Engineer: The target is PspA-associated domain-containing protein, and the sequence here may be one domain of it. The binder is a nanobody.

Target sequence: MIVRIFGDQQYRLDDDRHGPLNELDDAVVTAVERGDQAGYRERFDALLAFVRSNGTPLADDELIGSDVLLPPDDLTFDEAGREFNGEGLVPDPADA

Starting nanobody: EVQLVESGGGLVQAGGSLRLSCVASGITISRDMTAWYRQPPGNERDWVATIFGSPSESADSVKGRFTVSRDNAKNTLYLQMNSLEPEDTATYYCWDNKYRIWGQGTLVTVSS

Structure prediction before any mutation:
């Protein structure tokens, strides 16, 4: 799976990382829905750290399209309420 | 009915310019993370550019030549393509990241 972080770069994640990535995405959605600003910050930071730690960076001249677009590190809690509004950003495995 | 509808594709000479439009119906895209992708003949779909709020970014291969923008009053995403090259020949698709939907695509052919 190919994940692009806005303002950063794209990463290749092995397909067995889809489930853990989706769990982190769901955790962010939960924090946003509860109005938990501190929980949001921790969970969104963890989501991006997971992609950066488990992904292999791809050069921009790689011809592989991004499967997932993620917002930048500095996404505010208010902005997250618009982006993570119940659905998350990582497609469920059944949708992939 | 929820749709994205691309238009503005066609045949253009190398060095030319073209402006693509993507009109959204049934959803409002004004604050969404929205993007353009392209699929060259016989190849996979590639990321081109993303807009999220005011800032935008684009692939290195099109940086400085393509500009993504949005008109919120018209619920429309645009791609301004300048200095077109034959390698830009592709079907261009609009993507809304929040709703995870594609448009039908619009074909751009760049001749030398």
């Amino acid at each position: 799976m190919i994940v692009r972080i806005f303002g950063d770069q794209q990463y290749r994640l092995d397909d067995d990382r889809h489930g853990p990535l989706n769990e982190l995405d769901d955790a962010v959605v939960t924090a946003v829905e509860r109005g938990d600003q501190a929980g949001y910050r921790e969970r969104f930071d963890a989501l991006l750290a997971f992609v950066r730690s488990n992904g292999t960076p791809l050069a921009d001249d790689e011809l592989i399209g991004s499967d997932v677009l993620l917002p930048p590190d500095d996404l505010t809690f208010d902005e997250a309420g618009r982006e993570f509004n119940g659905e998350g950003l990582v497609p469920d495995p059944a949708d992939a | 009915e929820v749709q994205l509808v691309e238009s503005g594709g066609g045949l253009v000479q190398a060095g030319g310019s073209l402006r693509l439009s993507c009109v959204a119906s049934g959803i409002t895209i004004s604050r969404d993370m929205t993007a353009w992708y392209r699929q060259p003949p016989g190849n996979e779909r590639d990321w081109v550019a993303t807009i999220f709020g005011s800032p935008s970014e684009s692939a290195d291969s099109v940086k400085g030549r393509f500009t993504v923008s949005r008109d919120n009053a018209k619920n429309t995403l645009y791609l301004q393509m300048n200095s077109l090259e034959p390698e830009d020949t592709a079907t261009y698709y609009c993507w809304d990241n929040k709703y995870r939907i594609w448009g039908q695509g619009t074909l751009v052919t760049v001749s030398s």

Numbering runs sequentially along each chain as shown. How does the starting design sit?

Analyst: First, a caution: the structures and the outcomes are both computed, reflecting predicted interface quality, and no experiment stands behind them. In the model, all three CDRs and some framework touch the target. Binder M33, in CDR1, packs against target F6, L69, L70 and P71, and its backbone hydrogen-bonds to E83. In CDR2, T50, F52, P55 and E57 gather around target F6, and the E57 side chain also hydrogen-bonds to the backbone of G7. In CDR3, the N97 side chain hydrogen-bonds to the backbone of L69, while R100 forms a salt bridge with D95. Binder R31 lies against target R82, a pairing of like charges.

Engineer: The first round has three mutations: D to L at position 32, P to R at position 55 and K to G at position 98. What happens?

Analyst: Predicted affinity rises sharply, and all three carry forward into the template. D32 only grazes target E83, whereas L32 packs on target R82. P55 packs on F6; R55 keeps that contact and adds a salt bridge with target D74. At position 98, lysine's loose contacts near R82, N85 and E87 give way to glycine's equally light ones near E83, N85 and L89. A likely contributor is the new charge pairing at D74, but the three mutations arrive together, so none can take the credit alone.

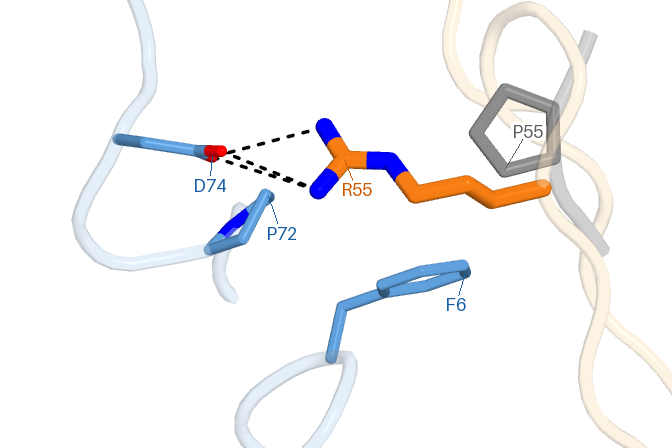
P to R at position 55, with the old side chain in gray, the new one in orange and target residues F6, P72 and D74 in blue. The close-ups each come from a single predicted structure, whose polar contacts are dashed; the text follows the consensus of the predictions, so the two can differ.

Engineer: Next, E to D at position 57, in CDR2. Does it matter?

Analyst: Yes, predicted affinity falls, and the template keeps E57. Both side chains pack on target F6 and hydrogen-bond to the backbone of G7, so the listed contacts don't separate them. Aspartate carries the same charge on a shorter side chain, which may make for a poorer fit.

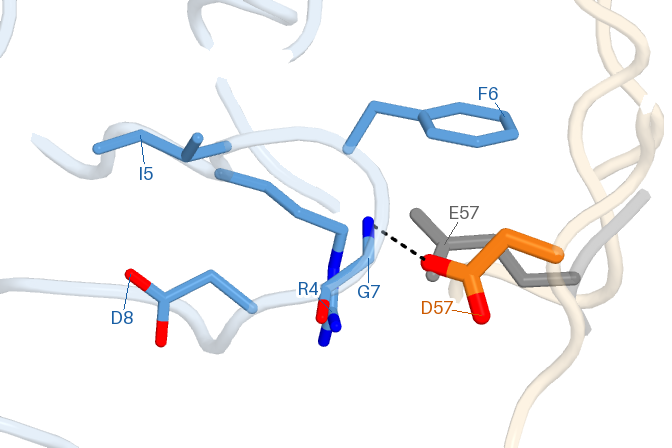
E to D at position 57, beside target R4, I5, F6, G7 and D8.

Engineer: Now a pair: F to L at position 52 and R to I at position 100. How does it compare with the template?

Analyst: It underperforms in silico, so neither mutation is kept. L52 still packs on target F6 and P72 but loses F52's contact with L75. R100 forms a salt bridge with target E87 and packs on L89 in the template; I100 has no steady contact. Binder R55 gains a salt bridge with E79, without rescuing the pair. Isoleucine has no charge to offer E87, a plausible reason for the drop, though this round can't isolate it.

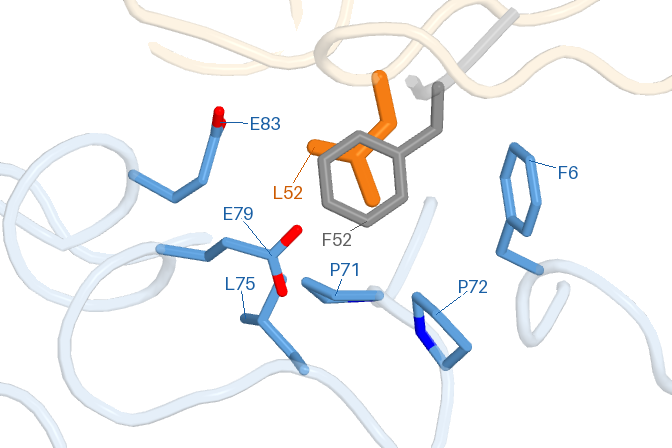
F to L at position 52, near target F6, P71, P72, L75, E79 and E83.

Engineer: What about N to I at position 97, in CDR3?

Analyst: Predicted affinity falls, and N97 stays. The asparagine packs on target L69 and its side chain hydrogen-bonds to that residue's backbone. I97 packs on both L69 and L89 but loses the hydrogen bond. Its hydrocarbon side chain cannot form one, and the extra greasy contact apparently doesn't compensate.

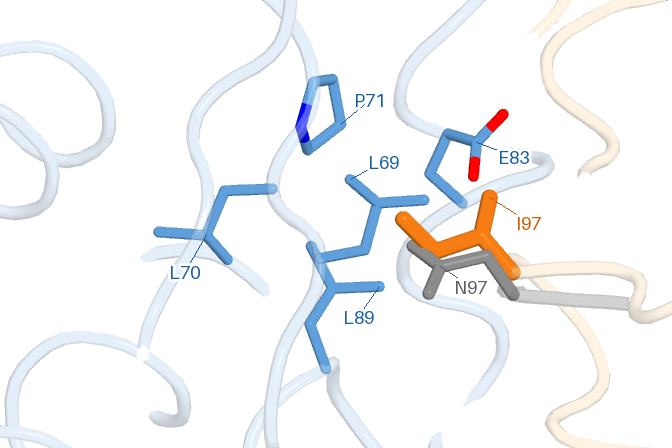
N to I at position 97, with target L69, L70, P71, E83 and L89.

Engineer: The next round pairs L to N at position 32 with T to V at position 50. Where does it land?

Analyst: Below the template in predicted affinity, so L32 and T50 remain. N32 makes only glancing contact with target R82 and E83, where L32 packs firmly on R82. V50 keeps T50's contact with F6 and adds L69, while binder F52 picks up packing on E79. The weakened CDR1 contact may reflect asparagine's smaller greasy surface, but the pair leaves the blame unassigned.

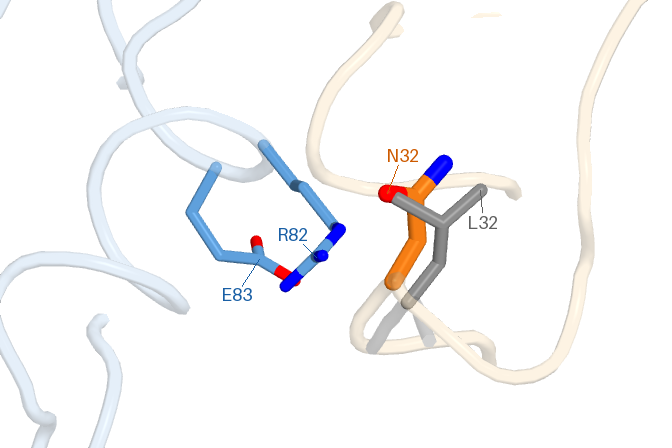
L to N at position 32, with target R82 and E83.

Engineer: S to D at position 56, also in CDR2?

Analyst: Predicted affinity is essentially unchanged, and the template keeps serine. Both S56 and D56 only skim target F6. With so little contact at stake, the added negative charge seems to have little to act on.

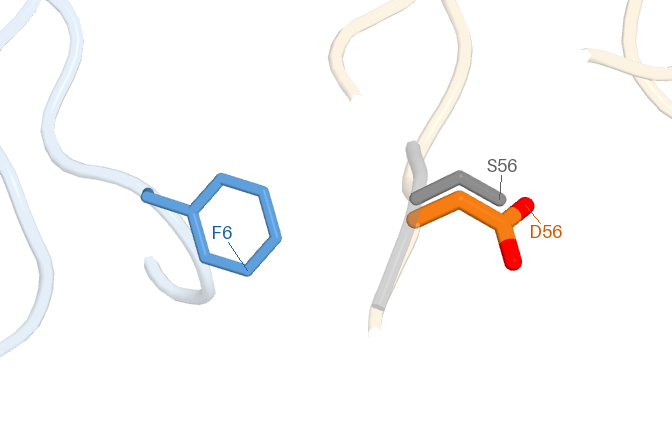
S to D at position 56, with target F6.

Engineer: Then T to I at position 50 together with R to K at position 55. Does the pair help?

Analyst: No, predicted affinity falls and neither is adopted. I50 packs on target R4, F6 and L69, more than T50's single contact with F6. K55 retains both the packing on F6 and the salt bridge with D74. On paper nothing is lost, so these contacts don't explain the result, and the round can't say which mutation is responsible.

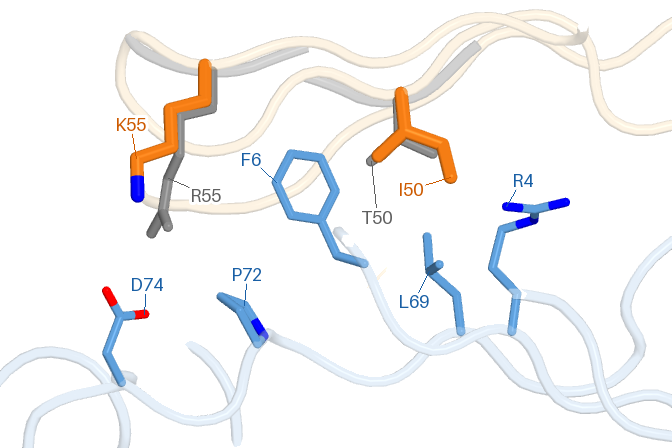
R to K at position 55 and T to I at position 50, around target R4, F6, L69, P72 and D74.

Engineer: And T to F at position 50, on its own?

Analyst: This one underperforms badly in silico, and T50 stays. The model can't place the variant reliably, so its contacts shouldn't be read. Phenylalanine is far larger than threonine, and crowding beside target F6 is a reasonable suspicion.

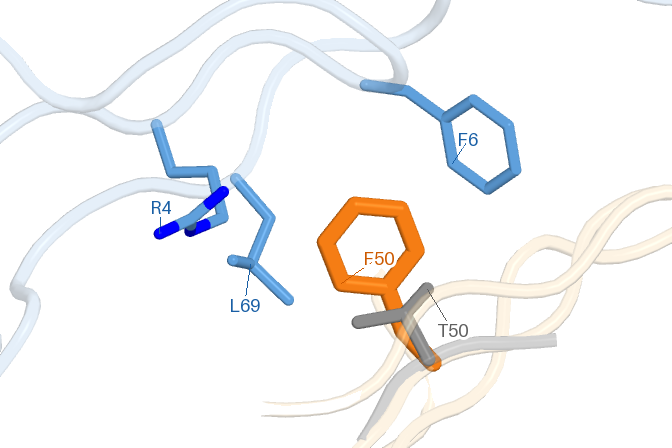
T to F at position 50, near target R4, F6 and L69.

Engineer: F to L at position 52 returns, now with Y to R at position 99. What does this combination do?

Analyst: Predicted affinity rises, and both mutations join the template. L52 packs on target P72 alone, giving up F52's contacts with F6 and L75. In CDR3, Y99 merely brushes N85, whereas the R99 side chain hydrogen-bonds to the backbone of R82. That new bond may offset the lost packing, though the two mutations aren't separated.

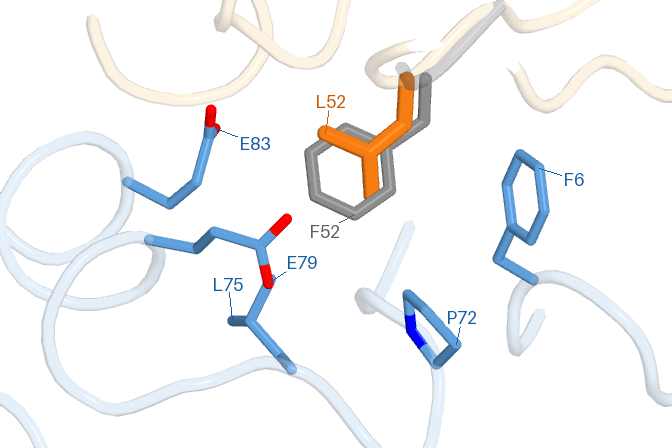
F to L at position 52, near target F6, P72, L75, E79 and E83.

Engineer: Three CDR2 mutations come next: L to G at position 52, R to K at position 55 and S to A at position 56. What is the verdict?

Analyst: Predicted affinity drops steeply, and the template stands. No dependable pose emerges, so the variant's contacts are unknown. In the template, L52 packs on target P72, R55 packs on F6 and pairs with D74, and S56 touches F6 lightly. Glycine has no side chain to replace leucine's packing, which may contribute, but the trio can't be untangled.

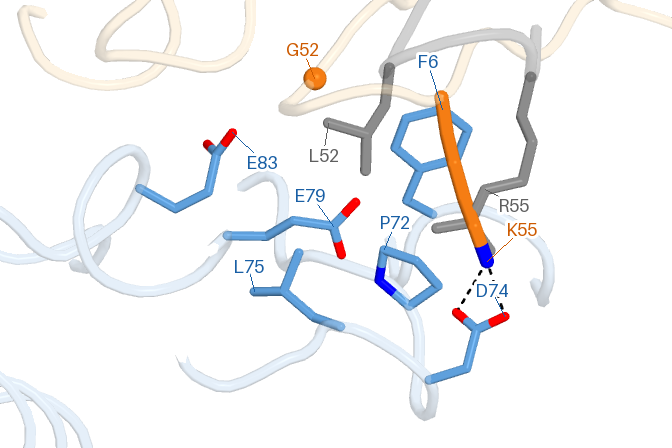
R to K at position 55 and L to G at position 52, near target F6, P72, D74, L75, E79 and E83.

Engineer: S to Q at position 56, with G to D at position 98?

Analyst: The pair falls far short of the template in predicted affinity and is dropped. Q56 still only skims F6, and D98 lightly touches E83, N85 and G88. The larger changes lie elsewhere: binder Y37 loses its side-chain hydrogen bond to the backbone of S66 and its packing on L69, and W47 also leaves L69. New contacts from L52 to P71 and from R55 to E79 don't make up for this. Placing D98's negative charge near E83 may be unfavorable, but Q56 changes too.

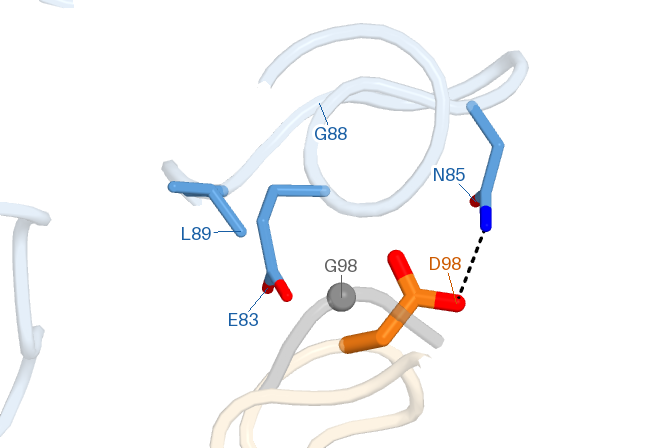
G to D at position 98, with target E83, N85, G88 and L89.

Engineer: T to M at position 34, in CDR1?

Analyst: Predicted affinity rises, and M34 enters the template. Neither threonine nor methionine has a steady contact with the target, so the contacts give no explanation. Any benefit would have to be indirect, and the model doesn't show how.

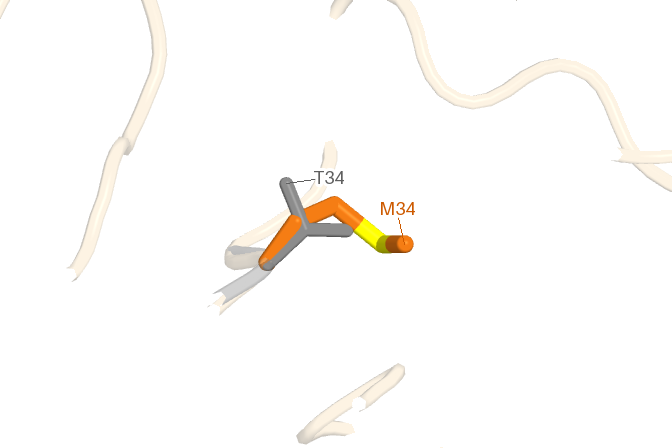
T to M at position 34, where no target residue is close enough to be drawn.

Engineer: Another trio: R to F at position 55, E to G at position 57 and W to R at position 95. How does it fare?

Analyst: Far worse than the template in predicted affinity; all three are discarded. The pose isn't trustworthy. The template has R55 pairing with target D74, E57 hydrogen-bonding to the backbone of G7, and W95 lightly touching L69. Phenylalanine and glycine can't replace those two polar side-chain interactions, a likely part of the problem, though the share of each mutation is unknown.

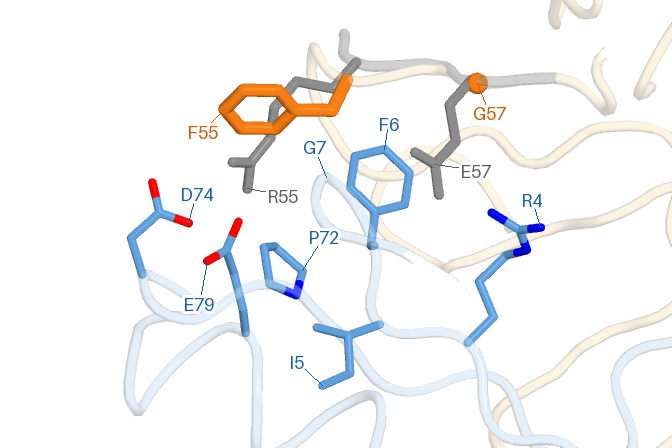
R to F at position 55 and E to G at position 57, laid onto the earlier design's pose, with target R4, I5, F6, G7, P72, D74 and E79.

Engineer: E to D at position 57 comes back, this time with G to R at position 98. Any different?

Analyst: Predicted affinity falls heavily, and the template is unchanged. D57 again keeps E57's contacts. R98 gains packing on target E83 and a side-chain hydrogen bond to the backbone of N85, but its neighbors shift: L32 no longer packs on R82, R99 loses its bond to the R82 backbone, and R100 trades the backbone of G88 for that of D67. Arginine's bulk in place of glycine may disturb this area, although D57 already lowers the prediction alone on an earlier template.

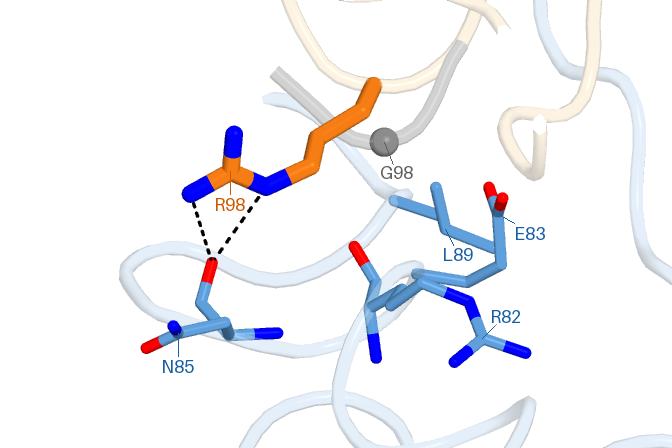
G to R at position 98, with target R82, E83, N85 and L89.

Engineer: What about L to F at position 32?

Analyst: It underperforms the template by a wide margin in silico, so L32 holds. F32 still packs on target R82, but binder R99 loses its hydrogen bond to the R82 backbone. The larger aromatic ring may crowd that neighboring interaction.

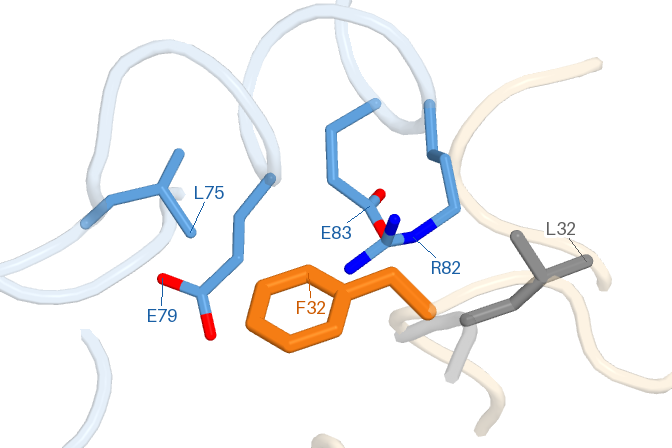
L to F at position 32, with target L75, E79, R82 and E83.

Engineer: And R to Y at position 100?

Analyst: Predicted affinity falls, and R100 remains. The arginine pairs with target E87, hydrogen-bonds to the backbone of E87 and G88, and packs on P91. Y100 keeps P91, packs on G88 and L89, and hydrogen-bonds to the backbone of G88, L89 and V90. It makes plenty of contacts, but being uncharged it can't form the salt bridge, which may be what counts.

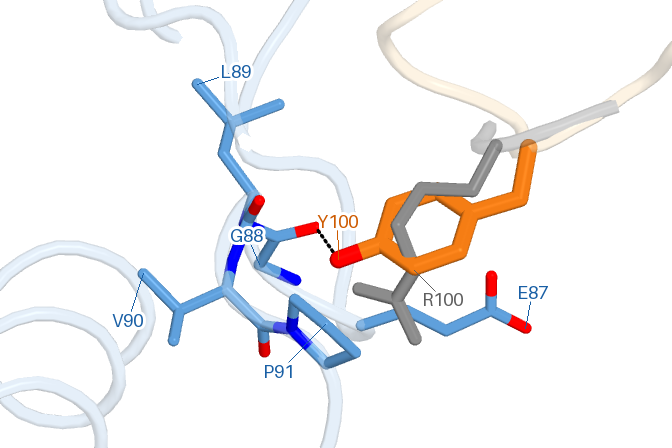
R to Y at position 100, with target E87, G88, L89, V90 and P91.

Engineer: So which design finishes on top?

Analyst: The template with M34 does. It carries L32, M34, L52, R55, G98 and R99, and its predicted affinity is far above the starting design's.

Final design: EVQLVESGGGLVQAGGSLRLSCVASGITISRLMMAWYRQPPGNERDWVATILGSRSESADSVKGRFTVSRDNAKNTLYLQMNSLEPEDTATYYCWDNGRRIWGQGTLVTVSS

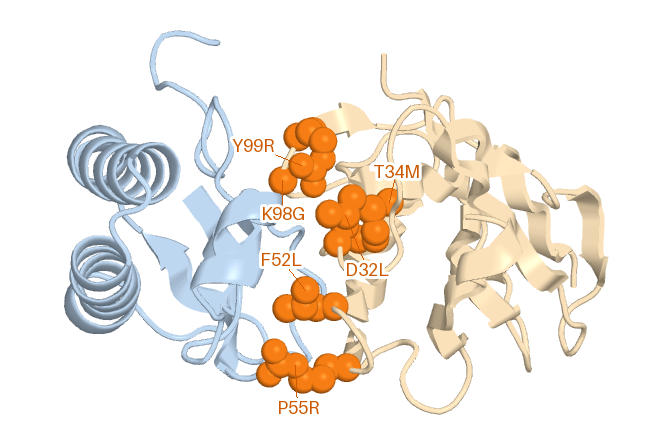
The whole final complex, with the target in pale blue, the binder in pale orange and the side chains that differ from the start as orange spheres.

Engineer: What does this target want from a binder?

Analyst: The predictions favor polar or charged side chains at a few points around a greasy patch. At position 55, arginine suits target F6 and D74; lysine appears only in losing combinations, so its own effect is unclear. Position 57 favors glutamate over even the closely similar aspartate. Position 97 favors asparagine, which bonds to the L69 backbone, and position 100 favors arginine, which pairs with E87.

Position 32 favors leucine against R82: phenylalanine does much worse alone, and asparagine loses in a pair. Threonine is the safest choice at position 50, where phenylalanine fails alone and valine and isoleucine fail in company. R99 and L52 succeed together, so their separate merits remain open. Glycine looks preferable at position 98, since aspartate and arginine both sit in heavily losing pairs. Position 56 tolerates aspartate, and M34 helps for reasons the contacts don't reveal.

What to avoid, on these predictions, is bulk at positions 32 and 50, and trading a hydrogen bond or salt bridge for extra packing at positions 97 and 100. More contacts don't reliably mean a better prediction. Binder M33, Y37 and W47 also touch the target in the final model, but they are never varied, so their importance is untested.